# Mutating a minibinder against UPF0102 protein CMO60_10795

The target was UPF0102 protein CMO60_10795 from Verrucomicrobiales, possibly a single domain of it.

Target sequence: MGQKRIWKLSHGMARVRSTVARFSPLLSSPYRLTNLEPREIGEIGERIGARYLQRLGWKVLYRNFRAPRGGEVDLVMRGGENLDLLVFVEVKTRTRRDFGRPLRAVNAEKQALIIRGATEWLRLLGRERRFDEPEDRRRRISWRYDVVEIVLEEGKNPDVNLVEEAF

Starting binder sequence: MTKKEEARELLKEDIEMLEETIQDYQRAVKRSENGEEDDDEFDEFGFFDDDDRIDQALENIELSLDYIFLILNYLSQ

Predicted structure:
């Protein structure tokens, strides 16, 4: 069983549950964002974003994909209205320190990293099918790039905004 | 609606999500044990091998449980 076979449930479950409780005012827990490192804020956002997409009926195929030849994707999802799209999702999490600023598109350098990651995902997935690619038998995969923006504010439900086809 | 009634409605929805992720896990294990029996065409796109299918199904179960435990803890107070 390869190095990719890691049971991740036990690795961070307790820490994640404690942290997520801080961002649910329905559960009446106060939140303190000032004590979290940027990496921790990002991890919270990714889990919140993934749950939001699950509630739309989407399925998480992979979290935090880092391609061997470079590139990265926060979430690889099976999504769309008919669950027939491969959706590469960037999760942008912000706090009140940039309060009042408009949402910014993912910059070109970050878009390139995401597109490279998606390309590597598709290459790895399709490597065993290169010999079956006459045009009439070529597998037809539709994919797109979405952004989930999350605003975390202490004592409030996370504000989640899905931007379809963001780039 | 009271906060507890809202929490119970959220729990109902999250239990339905968990049930689906458990079914995905069961299918992934069956596929690994018996070879390819699932006709879902999308499964060819989303996983590298049978171990990856099982690992991702377990991650989806874990994600579905995150909020169920929060809600259950709230309701037990």
């Amino acid at each position: 069983m390869g190095q990719k076979r890691i049971w991740k449930l036990s690795h961070g479950m307790a820490r994640v549950r404690s942290t997520v409780a801080r961002f649910s005012p329905l559960l009446s827990s106060p939140y303190r964002l000032t004590n979290l490192e940027p990496r921790e804020i990002g991890e919270i956002g990714e889990r919140i974003g993934a749950r939001y997409l699950q509630r739309l009926g989407w399925k998480v195929l992979y979290r935090n994909f880092r391609a061997p030849r470079g590139g990265e994707v926060d979430l690889v999802m099976r999504g769309g209205e008919n669950l027939d799209l491969l959706v590469f999702v960037e999760v942008k999490t912000r706090t009140r320190r940039d309060f009042g600023r408009p949402l910014r598109a993912v910059n070109a350098e970050k878009q390139a990293l995401i597109i490279r990651g998606a390309t590597e995902w598709l290459r790895l997935l399709g490597r065993e099918r290169r010999f079956d690619e006459p045009e009439d038998r070529r597998r037809r995969i539709s994919w797109r790039y979405d952004v989930v923006e999350i605003v975390l504010e202490e004592g409030k439900n996370p504000d989640v905004n899905l931007v379809e086809e963001a780039f | 609606m009271t906060k507890k009634e809202e929490a119970r409605e959220l729990l109902k929805e999250d239990i339905e999500m968990l049930e689906e992720t458990i079914q995905d896990y069961q299918r992934a294990v069956k596929r690994s044990e018996n070879g390819e029996e699932d006709d879902d065409e999308f499964d060819e796109f989303g996983f590298f091998d049978d171990d990856d299918r099982i690992d991702q199904a377990l991650e989806n179960i874990e994600l579905s449980l995150d909020y169920i435990f929060l809600i259950l803890n709230y309701l037990s107070q």

Nothing was measured experimentally; every structure and outcome below was a computational prediction.

## 1. Candidate D55A

The predicted affinity of the D55A variant came out about even with the running best, here the starting design. Binder position 55, in helix 2, made no lasting contact with the target as either aspartate or alanine. Elsewhere, binder Arg27 no longer sat near the like-charged target Lys59, but this brought no evident gain. The mutation was not kept.

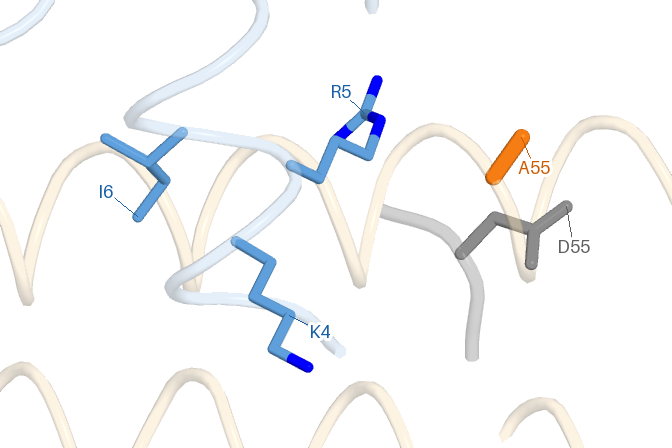
D55A, with the old side chain in gray, the new one in orange, and target Lys4, Arg5 and Ile6 in blue. Each close-up shows one of several predicted models, with close polar atoms joined by dashes; the description keeps to bonds found in a majority of the models.

## 2. Candidate Y67I

In the Y67I variant, predicted recognition of the target was far poorer than in the running best. Binder Tyr67, in helix 2, had rested against target Arg51; with isoleucine, the binder could not be placed reliably. A flat aromatic ring can lie along an arginine side chain, and the shorter, branched isoleucine probably could not replace that surface. Tyr67 stayed.

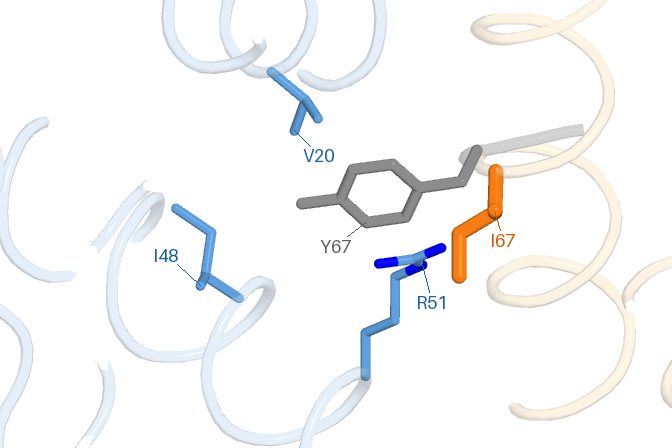
Y67I laid onto the earlier design's pose, with target Val20, Ile48 and Arg51.

## 3. Candidate L58I, Y67I

L58I with Y67I was computed against the running best, and the outcome was strongly negative for binding. Binder Leu58, in helix 2, had no persistent target partner, while Tyr67 had leaned on target Arg51. Again no dependable binding arrangement emerged. Y67I alone had done similar damage, so L58I offered no rescue and its own effect remained unknown. Both were dropped.

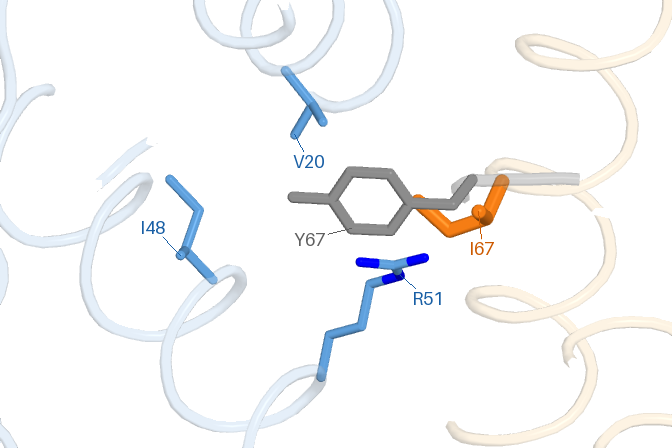
Y67I from the double mutant, laid onto the earlier design's pose, with target Val20, Ile48 and Arg51.

## 4. Candidate L63S

Judged against the running best, L63S conferred diminished predicted binding. Binder Leu63, in helix 2, had nestled among target Arg47, Ala50 and Gln54, and the serine variant's position on the target was uncertain. Long polar side chains such as arginine and glutamine have nonpolar stems that a leucine can cover. Small, polar serine likely left that patch unfilled, and Leu63 was retained.

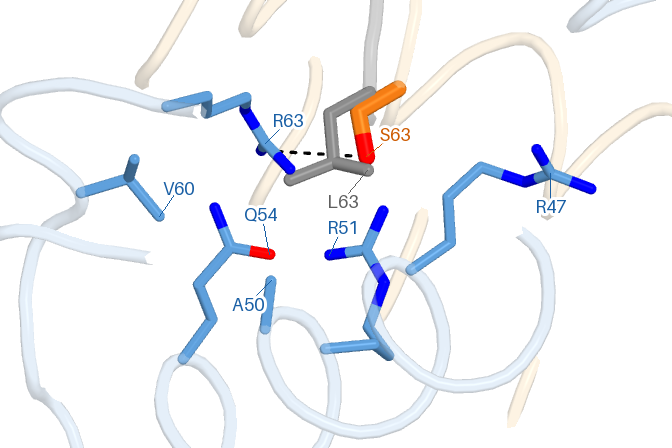
L63S, with target Arg47, Ala50, Arg51, Gln54, Val60 and Arg63.

## 5. Candidate G46T

The modelled affinity of the G46T variant came out ahead of the running best. Gly46, in the binder's loop between the helices, had only grazed target Leu61, Trp121 and Leu125, whereas threonine settled against Leu61. The binder also repositioned: its Phe45 gained target Leu61 and Leu85, and its Phe47 gained target Leu125. Binder Phe42 left target Arg78, and binder Asn60 stopped leaning on target Val60.

Threonine adds a methyl group and restricts the backbone more than glycine does, which may have helped present the neighboring rings to this hydrophobic patch. This candidate became the running best.

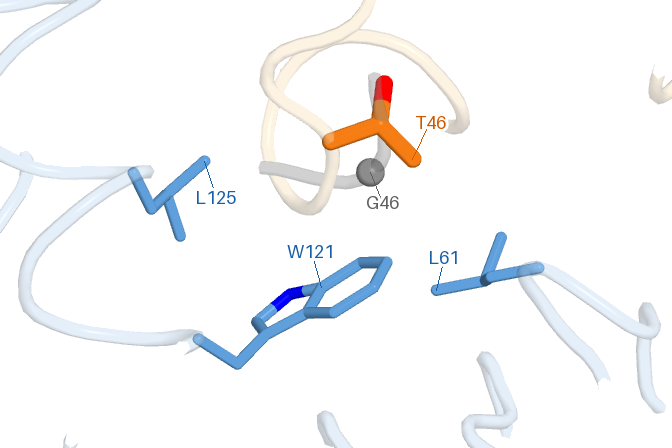
G46T, with target Leu61, Trp121 and Leu125.

## 6. Candidate Y67V

With Y67V, modelled recognition of the target fell far below that of the running best. Binder Tyr67's contact with target Arg51 gave way to a complex with no trustworthy arrangement. Valine, like isoleucine, branches close to the backbone and lacks a ring, suggesting again that this position needed reach and a broad face. The mutation was discarded.

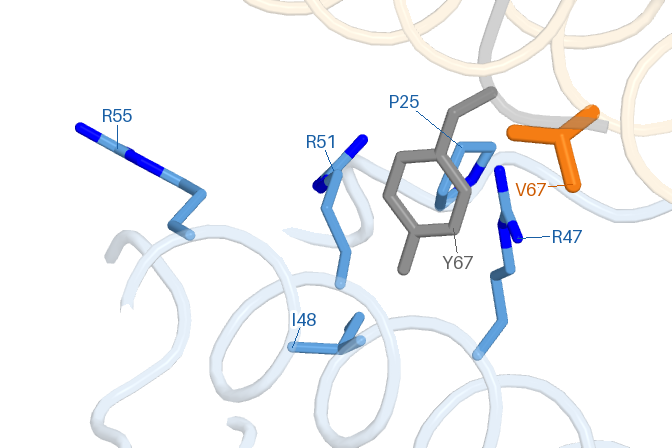
Y67V, with target Pro25, Arg47, Ile48, Arg51 and Arg55.

## 7. Candidate M17F, D66Y

Computed against the running best, M17F with D66Y was positive for binding. In binder helix 1, Met17 had touched target Arg51 and Gln54; phenylalanine kept both and reached Arg55. In helix 2, Asp66's salt bridge to target Arg47 became a packing contact through tyrosine. As the binder moved, its Glu6 paired with target Arg22, and its Glu59 formed a salt bridge and a backbone hydrogen bond with target Arg63. Binder Asp14 no longer pressed against target Arg51.

Both new rings plausibly suited the arginine-rich surface, but neither mutation was tested alone, so the credit could not be divided. Both were carried forward in the new running best.

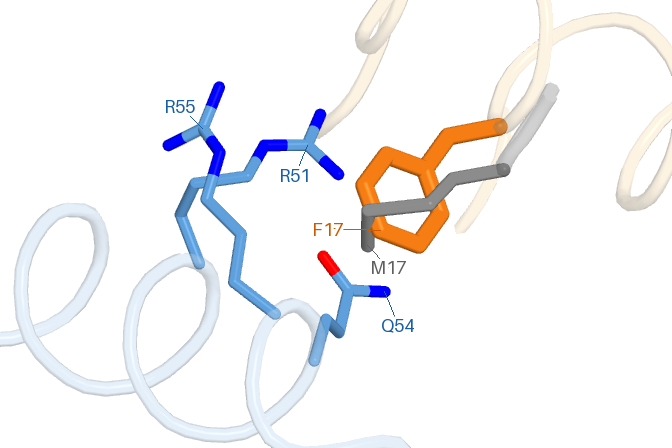
M17F from the double mutant, with target Arg51, Gln54 and Arg55.

## 8. Candidate L10K, Q77M

Relative to the running best, L10K with Q77M was predicted to diminish binding greatly. Binder Leu10, in helix 1, had lain against target Arg22 and Phe23. In the altered complex, lysine sat instead beside target Arg55, a like charge, and the bridge from binder Glu6 to target Arg22 disappeared. The binder's last residue, 77, held no regular contact as glutamine or methionine. Lost nonpolar packing and charge repulsion at position 10 were plausible causes, though the pair did not isolate them. Neither mutation was kept.

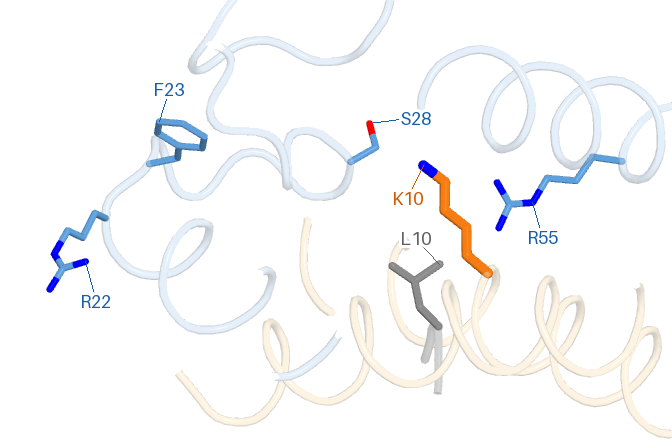
L10K from the double mutant, with target Arg22, Phe23, Ser28 and Arg55.

## 9. Candidate L10Y

The expected affinity of the L10Y variant came out far behind the running best. Tyrosine preserved binder Leu10's contact with target Phe23 but exchanged Arg22 for Arg55, and the binder sat differently. Salt bridges from binder Glu6 and Glu59 to target Arg22 and Arg63 were lost, as was binder Phe17's contact with target Arg51. Binder Asn60 regained target Val60, while binder Arg27 again approached the like-charged target Lys59.

Since neutral tyrosine also fared badly, charge alone seemed insufficient to explain this site. Leucine's compact, nonpolar shape probably fitted better than either longer replacement, and it stayed.

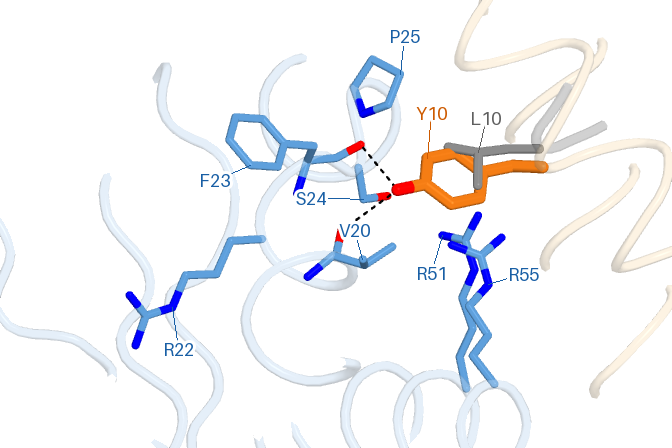
L10Y, with nearby target residues including Arg22, Phe23, Arg51 and Arg55.

## 10. Candidate S64L, L70F

In the variant carrying S64L and L70F, both in binder helix 2, computed recognition was poorer than in the running best. Ser64's hydrogen bond to target Arg51 became a nonpolar contact through leucine. Leu70 had rested on target Pro25 and made a backbone hydrogen bond with Ser28; phenylalanine instead lay along Ser28, Ser29 and Pro30.

The displaced binder gained contacts from Leu63 to target Ala50 and from Tyr67 to target Ile48. It lost the links from its Glu6 to Arg22 and its Phe17 to Arg55, and Glu59's backbone hydrogen bond with target Arg63. Added bulk may have cost more in polar bonding than it returned in packing, but either mutation could have been responsible. Both were set aside.

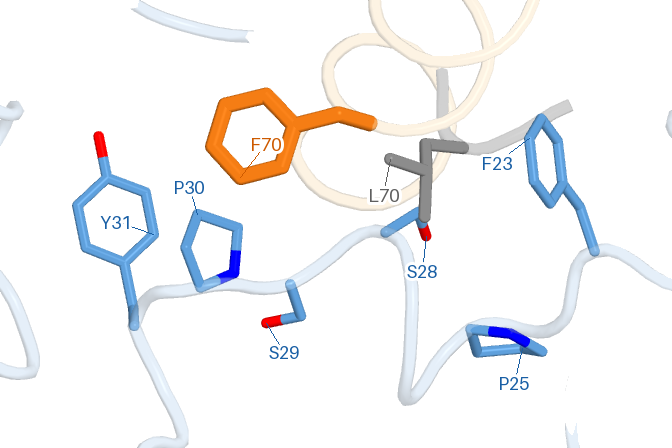
L70F from the double mutant, with nearby target residues including Pro25, Ser28, Ser29 and Pro30.

## 11. Candidate F45W

The computed outcome of F45W, compared with the running best, was strongly negative for binding. Phe45, in the binder loop, had fitted among target Leu61, Arg78, Asp84, Leu85, Leu86 and Ile141, with a backbone hydrogen bond to Trp121. Tryptophan kept all of these except Leu61, but the binder changed position. Its Glu6 and Glu44 lost salt bridges to target Arg22 and Arg78, and its Phe17 left target Arg55. The larger ring may have fitted only by disturbing the wider interface. Phe45 was retained.

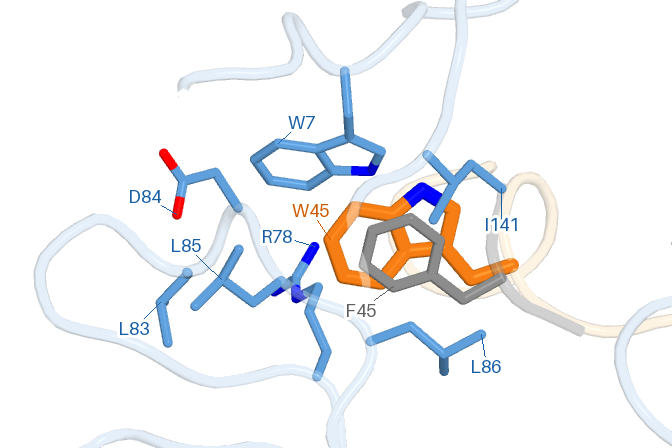
F45W, with nearby target residues including Arg78, Asp84, Leu85, Leu86 and Ile141.

## 12. Candidate F17E, F47E

Judged against the running best, F17E with F47E conferred much weaker predicted binding. Binder Phe17 had spanned target Arg51, Gln54 and Arg55; glutamate held only Gln54, adding a hydrogen bond to it. In the binder loop, Phe47 had covered target Trp121, Leu124, Leu125 and Glu128, while glutamate merely brushed the last three. The binder moved, breaking its Glu59 bridge to target Arg63 and its Ser64 hydrogen bond to target Arg51.

Trading rings for charges probably stripped away useful packing, although the share of each mutation was unresolved. Both were rejected.

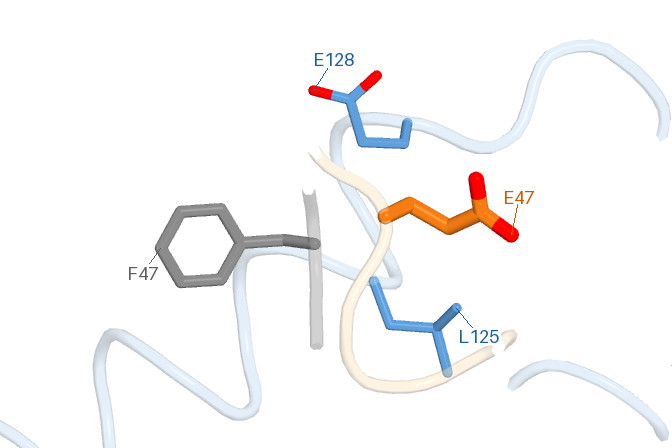
F47E from the double mutant, with the old binder laid onto the new pose, and target Leu125 and Glu128.

## 13. Candidate T46Y

In predicted affinity, the T46Y variant came out behind the running best. Threonine and tyrosine at this binder loop position both touched target Leu61, so the ring found no new partner. Binder Gln56 gained a hydrogen bond to the backbone of target Arg63, while binder Glu59 lost its salt bridge to that residue. These changes did not clearly explain the decline. Thr46 remained.

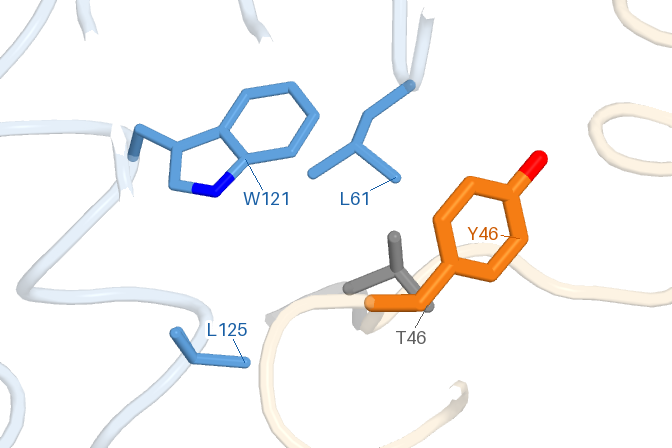
T46Y, with target Leu61, Trp121 and Leu125.

## 14. Candidate F47E, Y66D

With F47E and Y66D, predicted recognition of the target was much poorer than in the running best. Glutamate at binder position 47 kept target Leu125 and Glu128 but lost Trp121 and Leu124, and its charge now faced that of Glu128. Binder Asp66 restored the original salt bridge to target Arg47 in place of tyrosine's packing. In the rearranged complex, binder Leu63 gained target Ala50, but binder Glu6 lost its bridge to target Arg22, Glu13 lost its bridge to target Arg55, and Phe17 also left Arg55.

Both candidates containing F47E had fared very poorly, consistent with a mostly hydrophobic site disfavoring acid, though that mutation was never tested alone. The running best was unchanged.

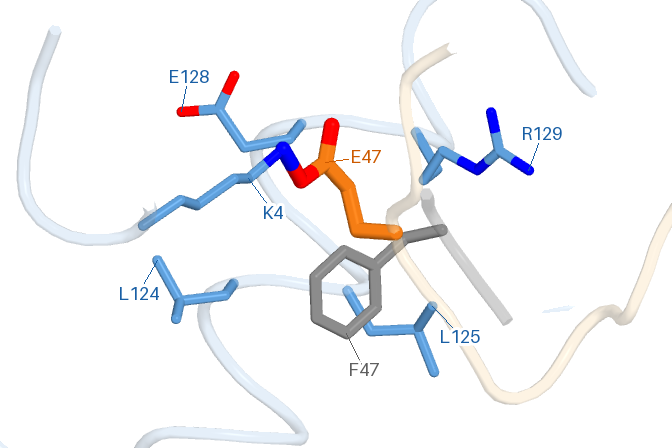
F47E from this pair, with the old binder laid onto the new pose, near target Leu124, Leu125, Glu128 and Arg129.

## 15. Candidate Y67W

Y67W was computed against the running best, with a positive outcome for binding. Binder Tyr67 had lain against target Arg47 and Arg51 and donated a hydrogen bond to the backbone of Ile48. Tryptophan gave up that bond, kept both arginines, and added packing with target Phe23, Pro25 and Ile48.

The binder resettled, its Phe47 reaching target Ile141 and its Phe48 reaching target Leu61, while its Glu44 neared the like-charged target Asp84. Binder Phe17 left target Arg51, Thr46 left target Leu61, and Phe45 lost its backbone hydrogen bond with target Trp121. Together with the isoleucine and valine results, this suggested that position 67 rewarded a broad aromatic surface. The mutation was kept.

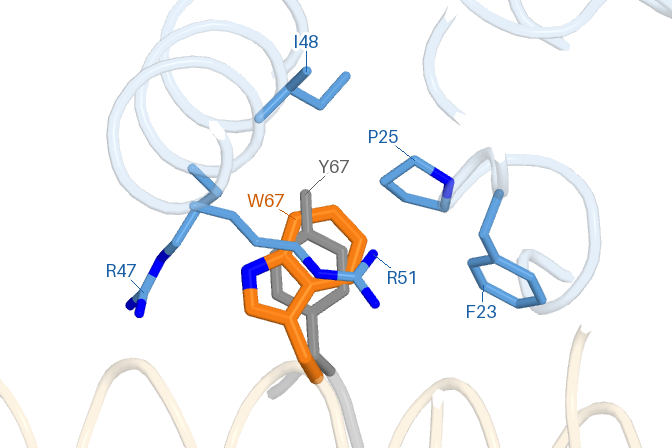
Y67W, with target Phe23, Pro25, Arg47, Ile48 and Arg51.

## The resulting design

The best design overall combined M17F, G46T, D66Y and Y67W. Its predicted binding was far better than the starting design's, and its interface was modelled with confidence.

Final binder sequence: MTKKEEARELLKEDIEFLEETIQDYQRAVKRSENGEEDDDEFDEFTFFDDDDRIDQALENIELSLYWIFLILNYLSQ

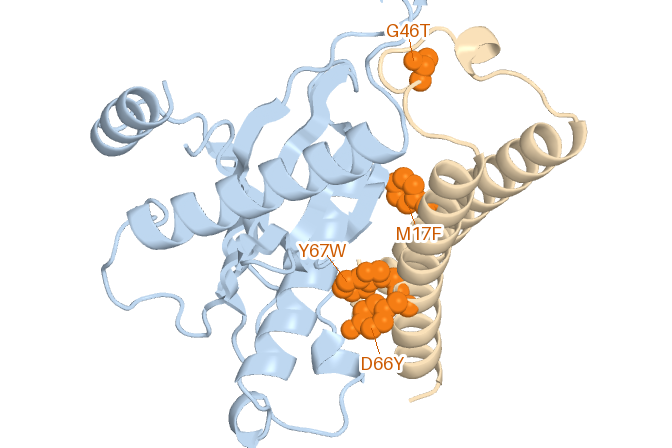
The final complex, with the target in pale blue, the binder in pale orange, and side chains that differ from the start as orange spheres.

## What the predictions favored

Along binder helix 2, the predictions favored a large aromatic at position 67, with tryptophan spanning target Phe23, Pro25, Arg47, Ile48 and Arg51, and leucine at 63 beside target Ala50. In helix 1, they favored leucine at 10 against target Arg22 and Phe23. Binder Phe17 and Tyr66, finally lying against target Gln54 and Arg47, were supported as a pair.

In the binder loop, the favored arrangement placed Phe45 against target Leu61, Leu85 and Leu86, with Phe47 and Phe48 around target Leu125. Threonine at 46 outperformed both glycine and tyrosine. Around these nonpolar contacts, the final model paired binder acids with the target's positive charges: Glu13 and Asp14 with Arg55, Glu20 and Asp24 with Lys59, Asp43 and Glu44 with Arg78, and Glu59 and Glu62 with Arg63.

The predictions argued against short, branched side chains at binder position 67, serine at 63, and larger rings at 10, 45 and 46. Less certainly, because the mutations came in pairs, they disfavored lysine at 10, glutamate at 17 and 47, and added bulk at 64 and 70.